Designing a minibinder against gibberellin 3-beta-dioxygenase 2

An exposed beta sheet poses two chemical problems for a binder: the backbone along its edge needs hydrogen-bond partners, while the aliphatic and aromatic side chains on its face need a complementary surface. Such a site was the target here, on the Fe2OG dioxygenase domain of gibberellin 3-beta-dioxygenase 2 from Arabidopsis thaliana. All structures and binding effects described were predicted by computer, not measured in a laboratory.

Target sequence: DFQGTQAVIQLNHYPKCPEPDRAMGLAAHTDSTLMTILYQNNTAGLQVFRDDVGWVTAPPVPGSLVVNVGDLLHILTNGIFPSVLHRARVNHVRSRFSMAYLWGP

Starting binder, 82 residues: LPKIELLKATRTVIYPGDPDNPDKWLYALNFQFRISPDITKEEIVKVVEEKTKDYFRNPKDHEEMIKILKEFLDLLFKFLNQ

The two are predicted to dock like this:
């Protein structure tokens, strides 16, 4: 039953950057949704945080989607499904695009 | 309500260049669209293309975004229909 929920398509464009270490990409955050479905082009830039490792690159896998649990699902399941902290980086080679489907109230 | 609505379109400075030449700064673009459950992929693409075109300085970047959007929607609709 999805009454009271809504869906948002999010599109991001990050231009290539001559000095990516100095760029202000997308800051670390979690999603406030129930669930986020993310697609990135063949350019790396997504990082996720793992508790015992730190920031880990989530390399693009052609033809795949990344499913992130949002803050609402984490809360509603009393912590059974952890919400994923993630961020976006830029690079000096090419533009990066990402697409997301944000689902939640 | 329409089946698709632009909620947000932003340009964010990610790499400021020469302070005297802001036209040469690099900007990230973010767009958010609300969609209804009965919308089709073709309807999404049409509106997104129309509403986002003027935000891109380079039309080839816009064309690439639309290509990637089509790839995403194909995968997304298969996933959601399971």
């Amino acid at each position: 039953d999805f009454q009271g929920t809504q869906a948002v398509i999010q599109l991001n464009h990050y231009p290539k950057c001559p000095e990516p270490d100095r760029a202000m990409g997308l800051a670390a955050h979690t999603d406030s949704t129930l669930m986020t479905i993310l697609y990135q082009n063949n350019t790396a830039g997504l990082q996720v945080f793992r508790d015992d490792v730190g920031w880990v690159t989530a390399p693009p896998v052609p033809g795949s989607l990344v499913v992130n649990v949002g803050d609402l699902l984490h809360i509603l399941t009393n912590g059974i499904f952890p919400s994923v902290l993630h961020r976006a980086r830029v690079n000096h080679v090419r533009s990066r695009f990402s697409m997301a489907y944000l689902w939640g109230p | 309500l329409p089946k698709i609505e632009l909620l947000k379109a932003t340009r964010t400075v990610i790499y400021p260049g020469d302070p005297d030449n802001p036209d040469k700064w690099l900007y990230a673009l973010n767009f958010q669209f609300r969609i209804s459950p009965d919308i089709t992929k073709e309807e999404i693409v049409k509106v997104v293309e129309e509403k986002t075109k003027d935000y891109f300085r380079n039309p080839k970047d816009h064309e690439e975004m639309i290509k990637i959007l089509k790839e995403f929607l194909d995968l997304l609709f298969k996933f959601l229909n399971q």

In the starting model, the binder's second strand paired with the backbone of target A7, I9, L11 and H13. Its second helix lay across the sheet, including target Y39, F97, M99 and Y101, and its first strand met the target loop from P15 to E19. Each round applied substitutions to the running best, initially this design.

1. The first round made L29Q/N30S in the binder's second strand, where L29 paired with the backbone of target H13 and N30 hydrogen-bonded to target N12. Predicted binding was about the same, so the starting design remained the running best. Both interactions survived, with added hydrogen bonds to target H13 and Q10. Exposed hydrogen bonds may gain little because they replace bonds to water.

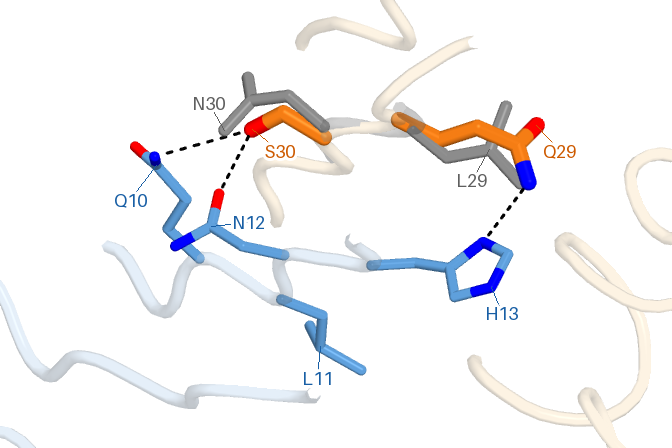
L29Q/N30S beside target Q10, N12 and H13, with old side chains in gray, new ones in orange and target residues in blue. Each close-up shows one of several predicted models, with close polar atoms joined by dashes; the text follows the consensus of the predictions, so the two can differ.

2. L7V/M65L changed a first-strand leucine that grazed target V8 and a second-helix methionine that rested on target L11 and F97. The pair made no appreciable difference to predicted binding and was dropped. Binder V7 had no stable target contact, while the new leucine added target M99 to the methionine's partners. One hydrophobic side chain apparently served as well as the other.

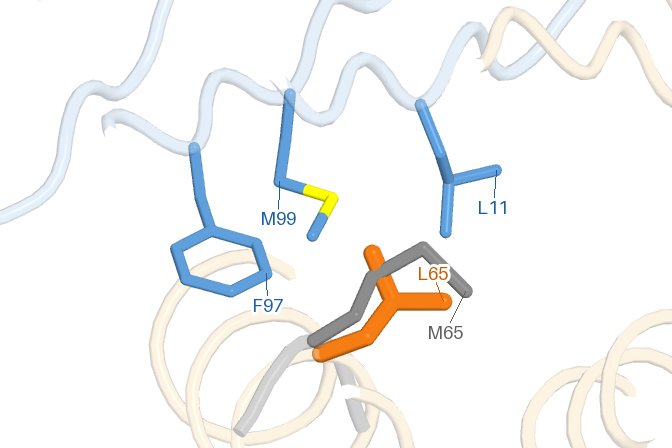
M65L with target L11, F97 and M99.

3. Next came K51N/M65F/F79L. Binder K51, in the first helix, had no persistent target contact; M65 touched target L11 and F97, and F79 touched target I37 and L65. Binding was predicted to stay level, and the running best stood. The new phenylalanine also reached target M99, and binder L79 kept both partners. Contacts were gained and lost along the second strand, perhaps offsetting one another.

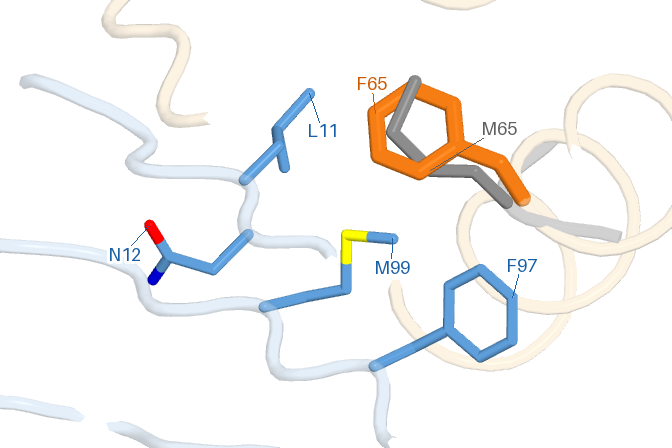
M65F among target L11, N12, F97 and M99.

4. M65I/E71V/L75K altered the second helix. Binder M65 lay against target L11 and F97, E71 hydrogen-bonded to target Y39, and L75 covered target Y39, G63 and L65. The set was predicted to be neutral and was not kept. Isoleucine added target M99, while valine touched Y39 without the hydrogen bond. Lysine preserved the leucine's contacts, probably through its long carbon chain, and bonded to the backbone of target G63.

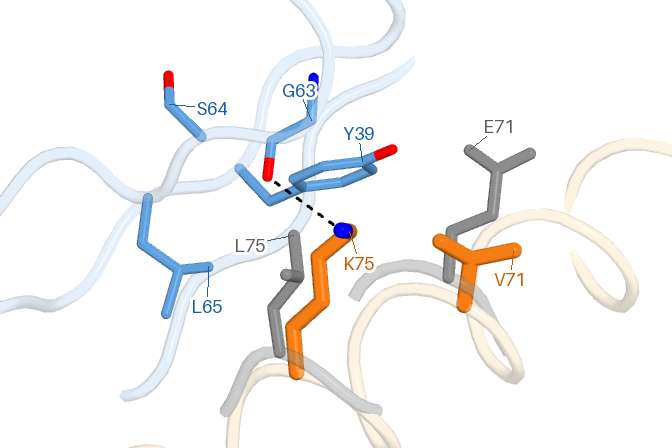
L75K/E71V near target Y39, G63 and L65.

5. Before L26D/L29Y/E42D, binder L26 sat against target P15 and C17, L29 paired with target H13, and first-helix E42 had no regular target partner. Predicted binding hardly moved, leaving the running best in place. Aspartate retained only target P15, but binder I14 picked up C17. Tyrosine kept the strand pairing, as expected for a bond made by the backbone.

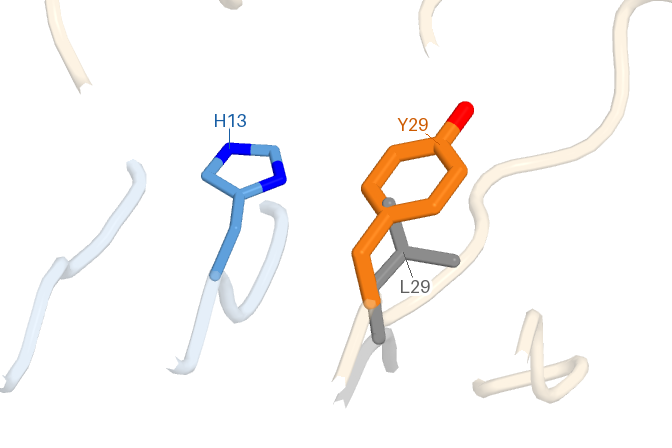
L29Y next to target H13.

6. F33M/F72K/L75Y replaced three hydrophobic residues. Binder F33 paired with target I9 and touched L11; F72 spanned target Y39, L65, M99, A100 and Y101; and L75 met target Y39, G63 and L65. Predicted binding was similar, and none was retained. All three positions lost some packing, but lysine hydrogen-bonded to the backbone of target Q40. That bond and new contacts elsewhere may have compensated.

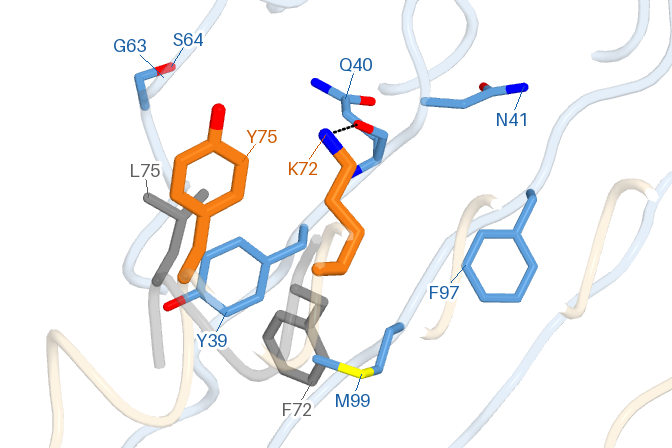
F72K/L75Y with target Y39, Q40, G63 and M99.

7. L26A/N58D/F79L involved the leucine on target P15 and C17, a loop asparagine without a lasting target contact, and the phenylalanine on target I37 and L65. With little change in predicted binding, the starting design again stayed. Binder A26 and L79 only brushed the target, suggesting that close packing at these positions was dispensable in this design.

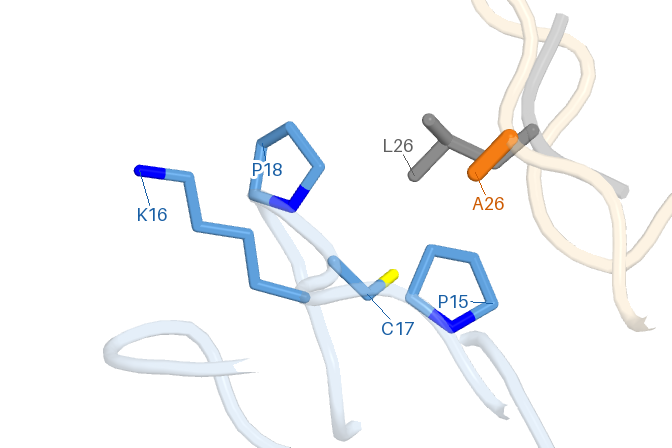
L26A beside target P15, K16, C17 and P18.

8. I14L/A28T changed one residue in each binder strand: I14 had touched target P15, and A28 target Y14. The pair was predicted to improve binding and became the running best. Leucine kept target P15 and also reached A23 and V90, while threonine stayed on target Y14. Leucine branches farther from the backbone than isoleucine and may have fitted this nonpolar patch better, although neither substitution was tested alone.

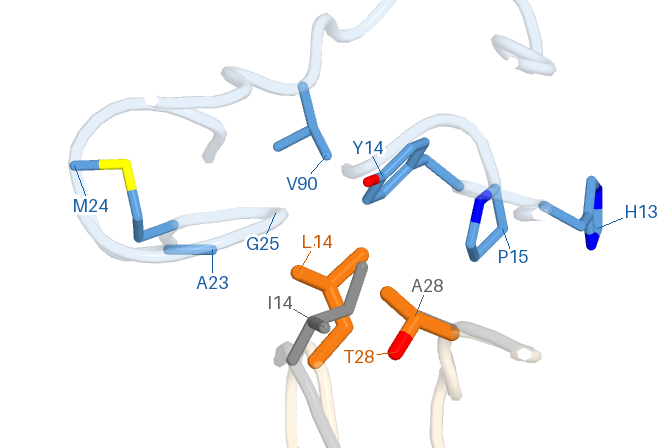
I14L/A28T with target Y14, P15, A23 and V90.

9. L14S/L75V/L76K replaced three binder leucines: L14 on target P15, A23 and V90; L75 on target Y39, G63 and L65; and L76 on target I37 and Y101. This was predicted to weaken binding and was discarded. Serine made a backbone hydrogen bond with target M24 but lost the packing. Valine kept only target L65, and lysine only target Y101. Reduced hydrophobic coverage was a likely cause, though the three contributions could not be separated.

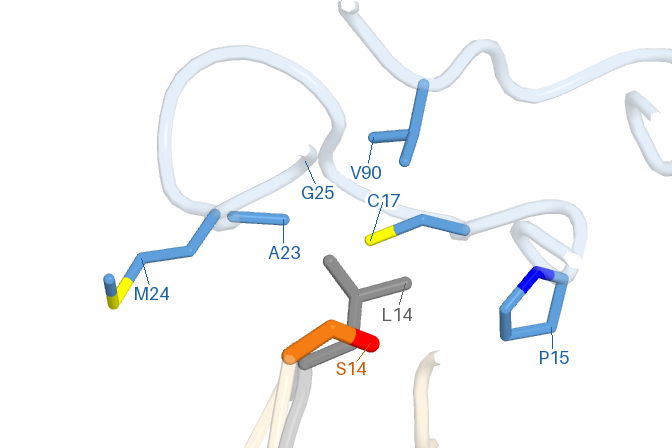
L14S near target P15, A23, M24 and V90.

10. L29N/L76V/F79W revisited the strand residue paired with target H13 and two helix residues on target I37, which also touched target Y101 and L65, respectively. Modelled binding held steady, so the round 8 design remained. Asparagine added a hydrogen bond to target H13, valine traded target I37 for L65, and tryptophan kept I37. The helix thus seemed to cover the same hydrophobic patch in a different way.

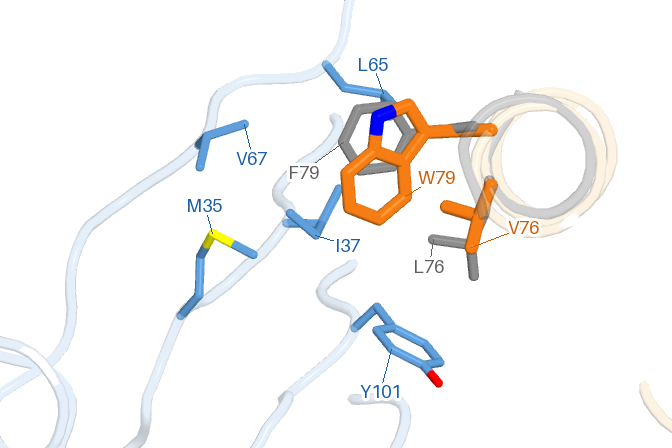
L76V/F79W against target I37, L65 and Y101.

11. In E64A/L69E, the original glutamate leaned on target F97 and the leucine on target L11 and M99. No real change in binding was predicted, and the pair was set aside. Both replacements kept those contacts, and binder V48 reached target L11. Glutamate may have packed through its methylene groups while keeping its charge solvated.

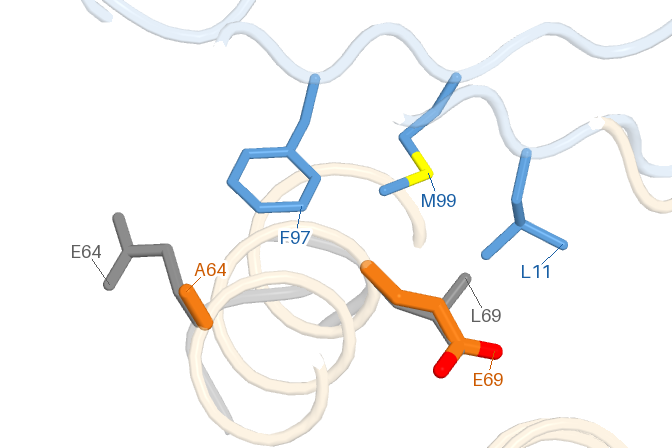
L69E/E64A with target L11, F97 and M99.

12. E64D/L76Y shortened the acid beside target F97 and put an aromatic ring where leucine had met target I37 and Y101. Predicted binding matched the running best, which was retained. Aspartate still touched F97. Tyrosine contacted only Y101, which binder L80 no longer reached, so the ring may simply have redistributed the packing.

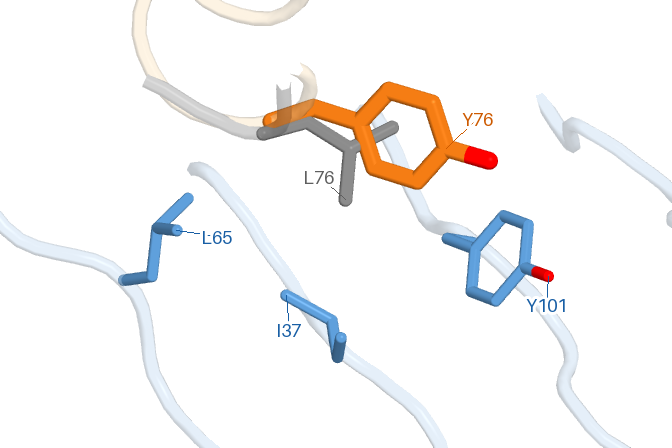
L76Y beside target I37, L65 and Y101.

13. I39R/L80E introduced charges at a binder loop position with no consistent target contact and at a helix position resting on target Y101. The predicted effect was negligible, and neither was carried forward. Neither new side chain engaged the target steadily, which suggested that the contact from binder L80 had contributed little.

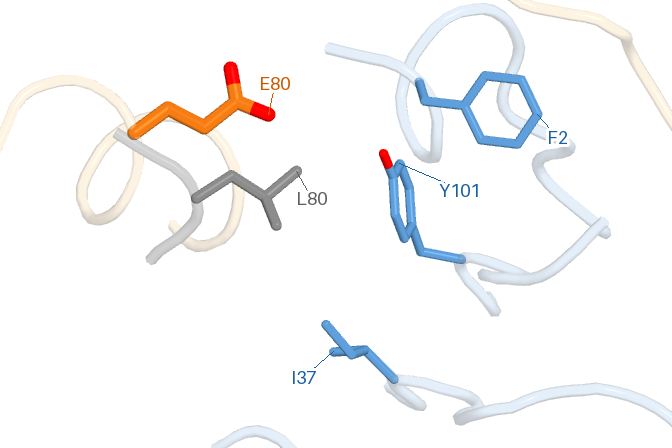
L80E near target F2, I37 and Y101.

14. F33R/F56G/I68L spanned strand, loop and helix. Binder F33 paired with target I9 and touched L11, F56 lay on target H13, and I68 contacted target Y39, N41, F97 and M99. Together they were predicted to strengthen binding, giving a new running best. Leucine added target Q40, arginine kept only the backbone pairing, and glycine had no stable target contact. Binder N30 and D61 gained hydrogen bonds to target Q10 and H13, respectively, while packing on target L11 thinned. Better helix fit or freer access to H13 may have helped, but no single substitution could be credited.

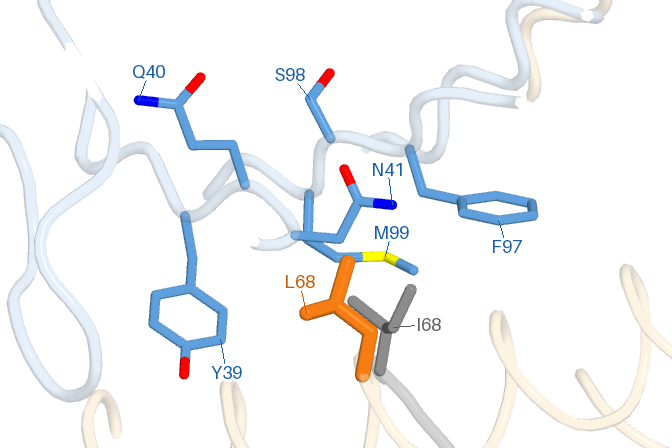
I68L among target Y39, Q40, N41, F97 and M99.

15. T28H/L76N replaced the threonine on target Y14 and G25 and the leucine on target I37 and Y101. The pair was predicted to impair binding and was rejected. Histidine kept Y14, lost G25 and hydrogen-bonded to target N12. Asparagine only skimmed the surface, and nearby binder L75 and F79 lost contacts too. A small amide probably suited this hydrophobic patch poorly, though histidine may have shared the blame.

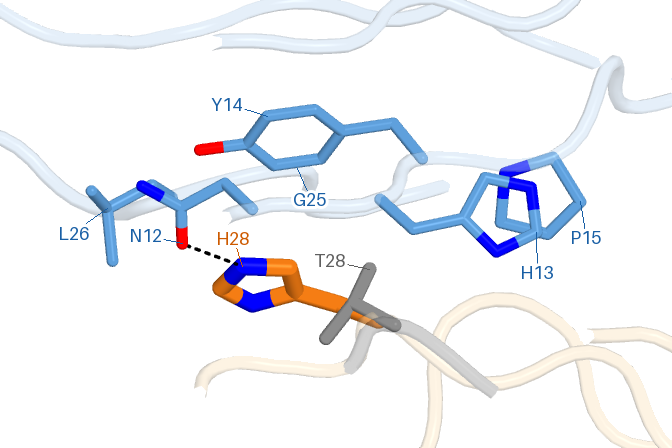
T28H with target N12, Y14 and G25.

16. L26E/Q32H altered the second strand, where binder L26 touched target P15, and Q32 lay against target V8 and Q10, hydrogen-bonding to the latter. Binding was predicted to weaken greatly, and the running best stood. Glutamate now touched target N12 and histidine target Q6, while binder N30 also lost its bond to Q10. Since aspartate at position 26 had been tolerated in an earlier design, disruption around Q10 seemed the likelier cause, although it was not isolated.

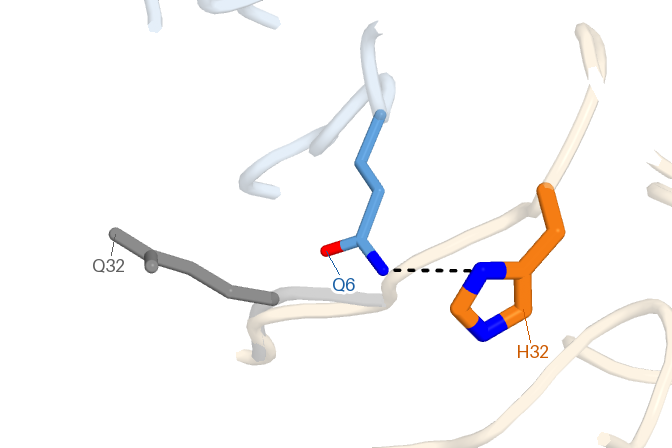
Q32H beside target Q6, with the old binder superimposed on the new pose.

17. L26I/R33E/R34E changed the leucine on target P15, the arginine paired with target I9, and an arginine that lightly brushed target Q6, A7 and V8. The set was predicted to impair binding severely and was not adopted. The binder shifted: isoleucine met target Y14 and G25, E33 paired with target A7, E34 had no stable contact, and binder Y15 let go of target E19. Reversing two adjacent charges may have upset the strand alignment, though the contacts did not establish why it moved.

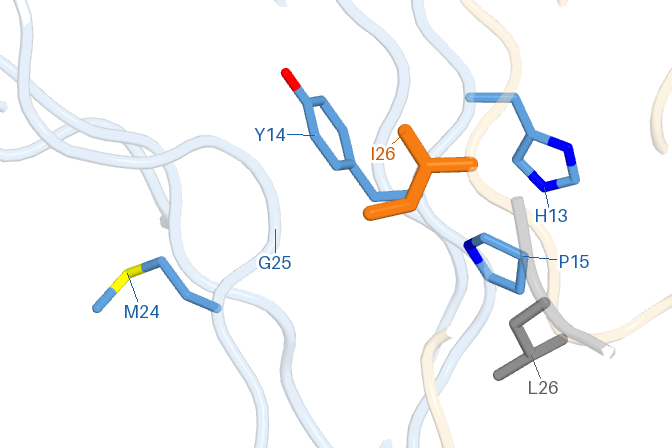
L26I near target Y14, P15 and G25, with the old binder overlaid on the new pose.

The best design overall came from round 14 and carried I14L/A28T/F33R/F56G/I68L. It was predicted to bind far better than the start, and its interface was modelled with confidence.

Final sequence: LPKIELLKATRTVLYPGDPDNPDKWLYTLNFQRRISPDITKEEIVKVVEEKTKDYGRNPKDHEEMIKLLKEFLDLLFKFLNQ

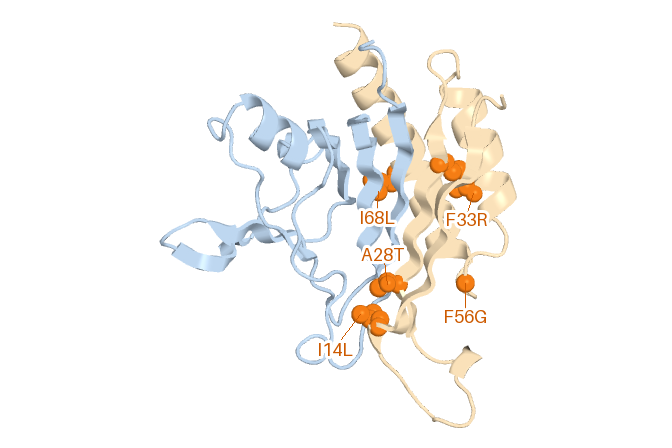
The final complex, with the target in pale blue, the binder in pale orange and side chains that differ from the start as orange spheres.

The predictions favored a binder strand whose positions 29, 31, 33 and 35 paired with target H13, L11, I9 and A7. Side chains could vary at 29, while the amides of binder N30 and Q32 supplied hydrogen bonds around target Q10 and N12. Toward the target's loops, the favored arrangement had leucine at binder position 14, threonine at 28 and the original Y15 reaching target E19. Binder R33, G56 and L68 were favored as a group.

On the face of the sheet, the predictions favored a largely hydrophobic helix surface at binder positions 65, 68, 72, 75, 76 and 79. Several nonpolar shapes were tolerated at 65, 76 and 79, as was lysine at 72 or 75, where it found a backbone partner. The changes to avoid, each seen only in combination, were serine at 14, lysine or asparagine at 76, histidine at 32, and paired acids at 33 and 34.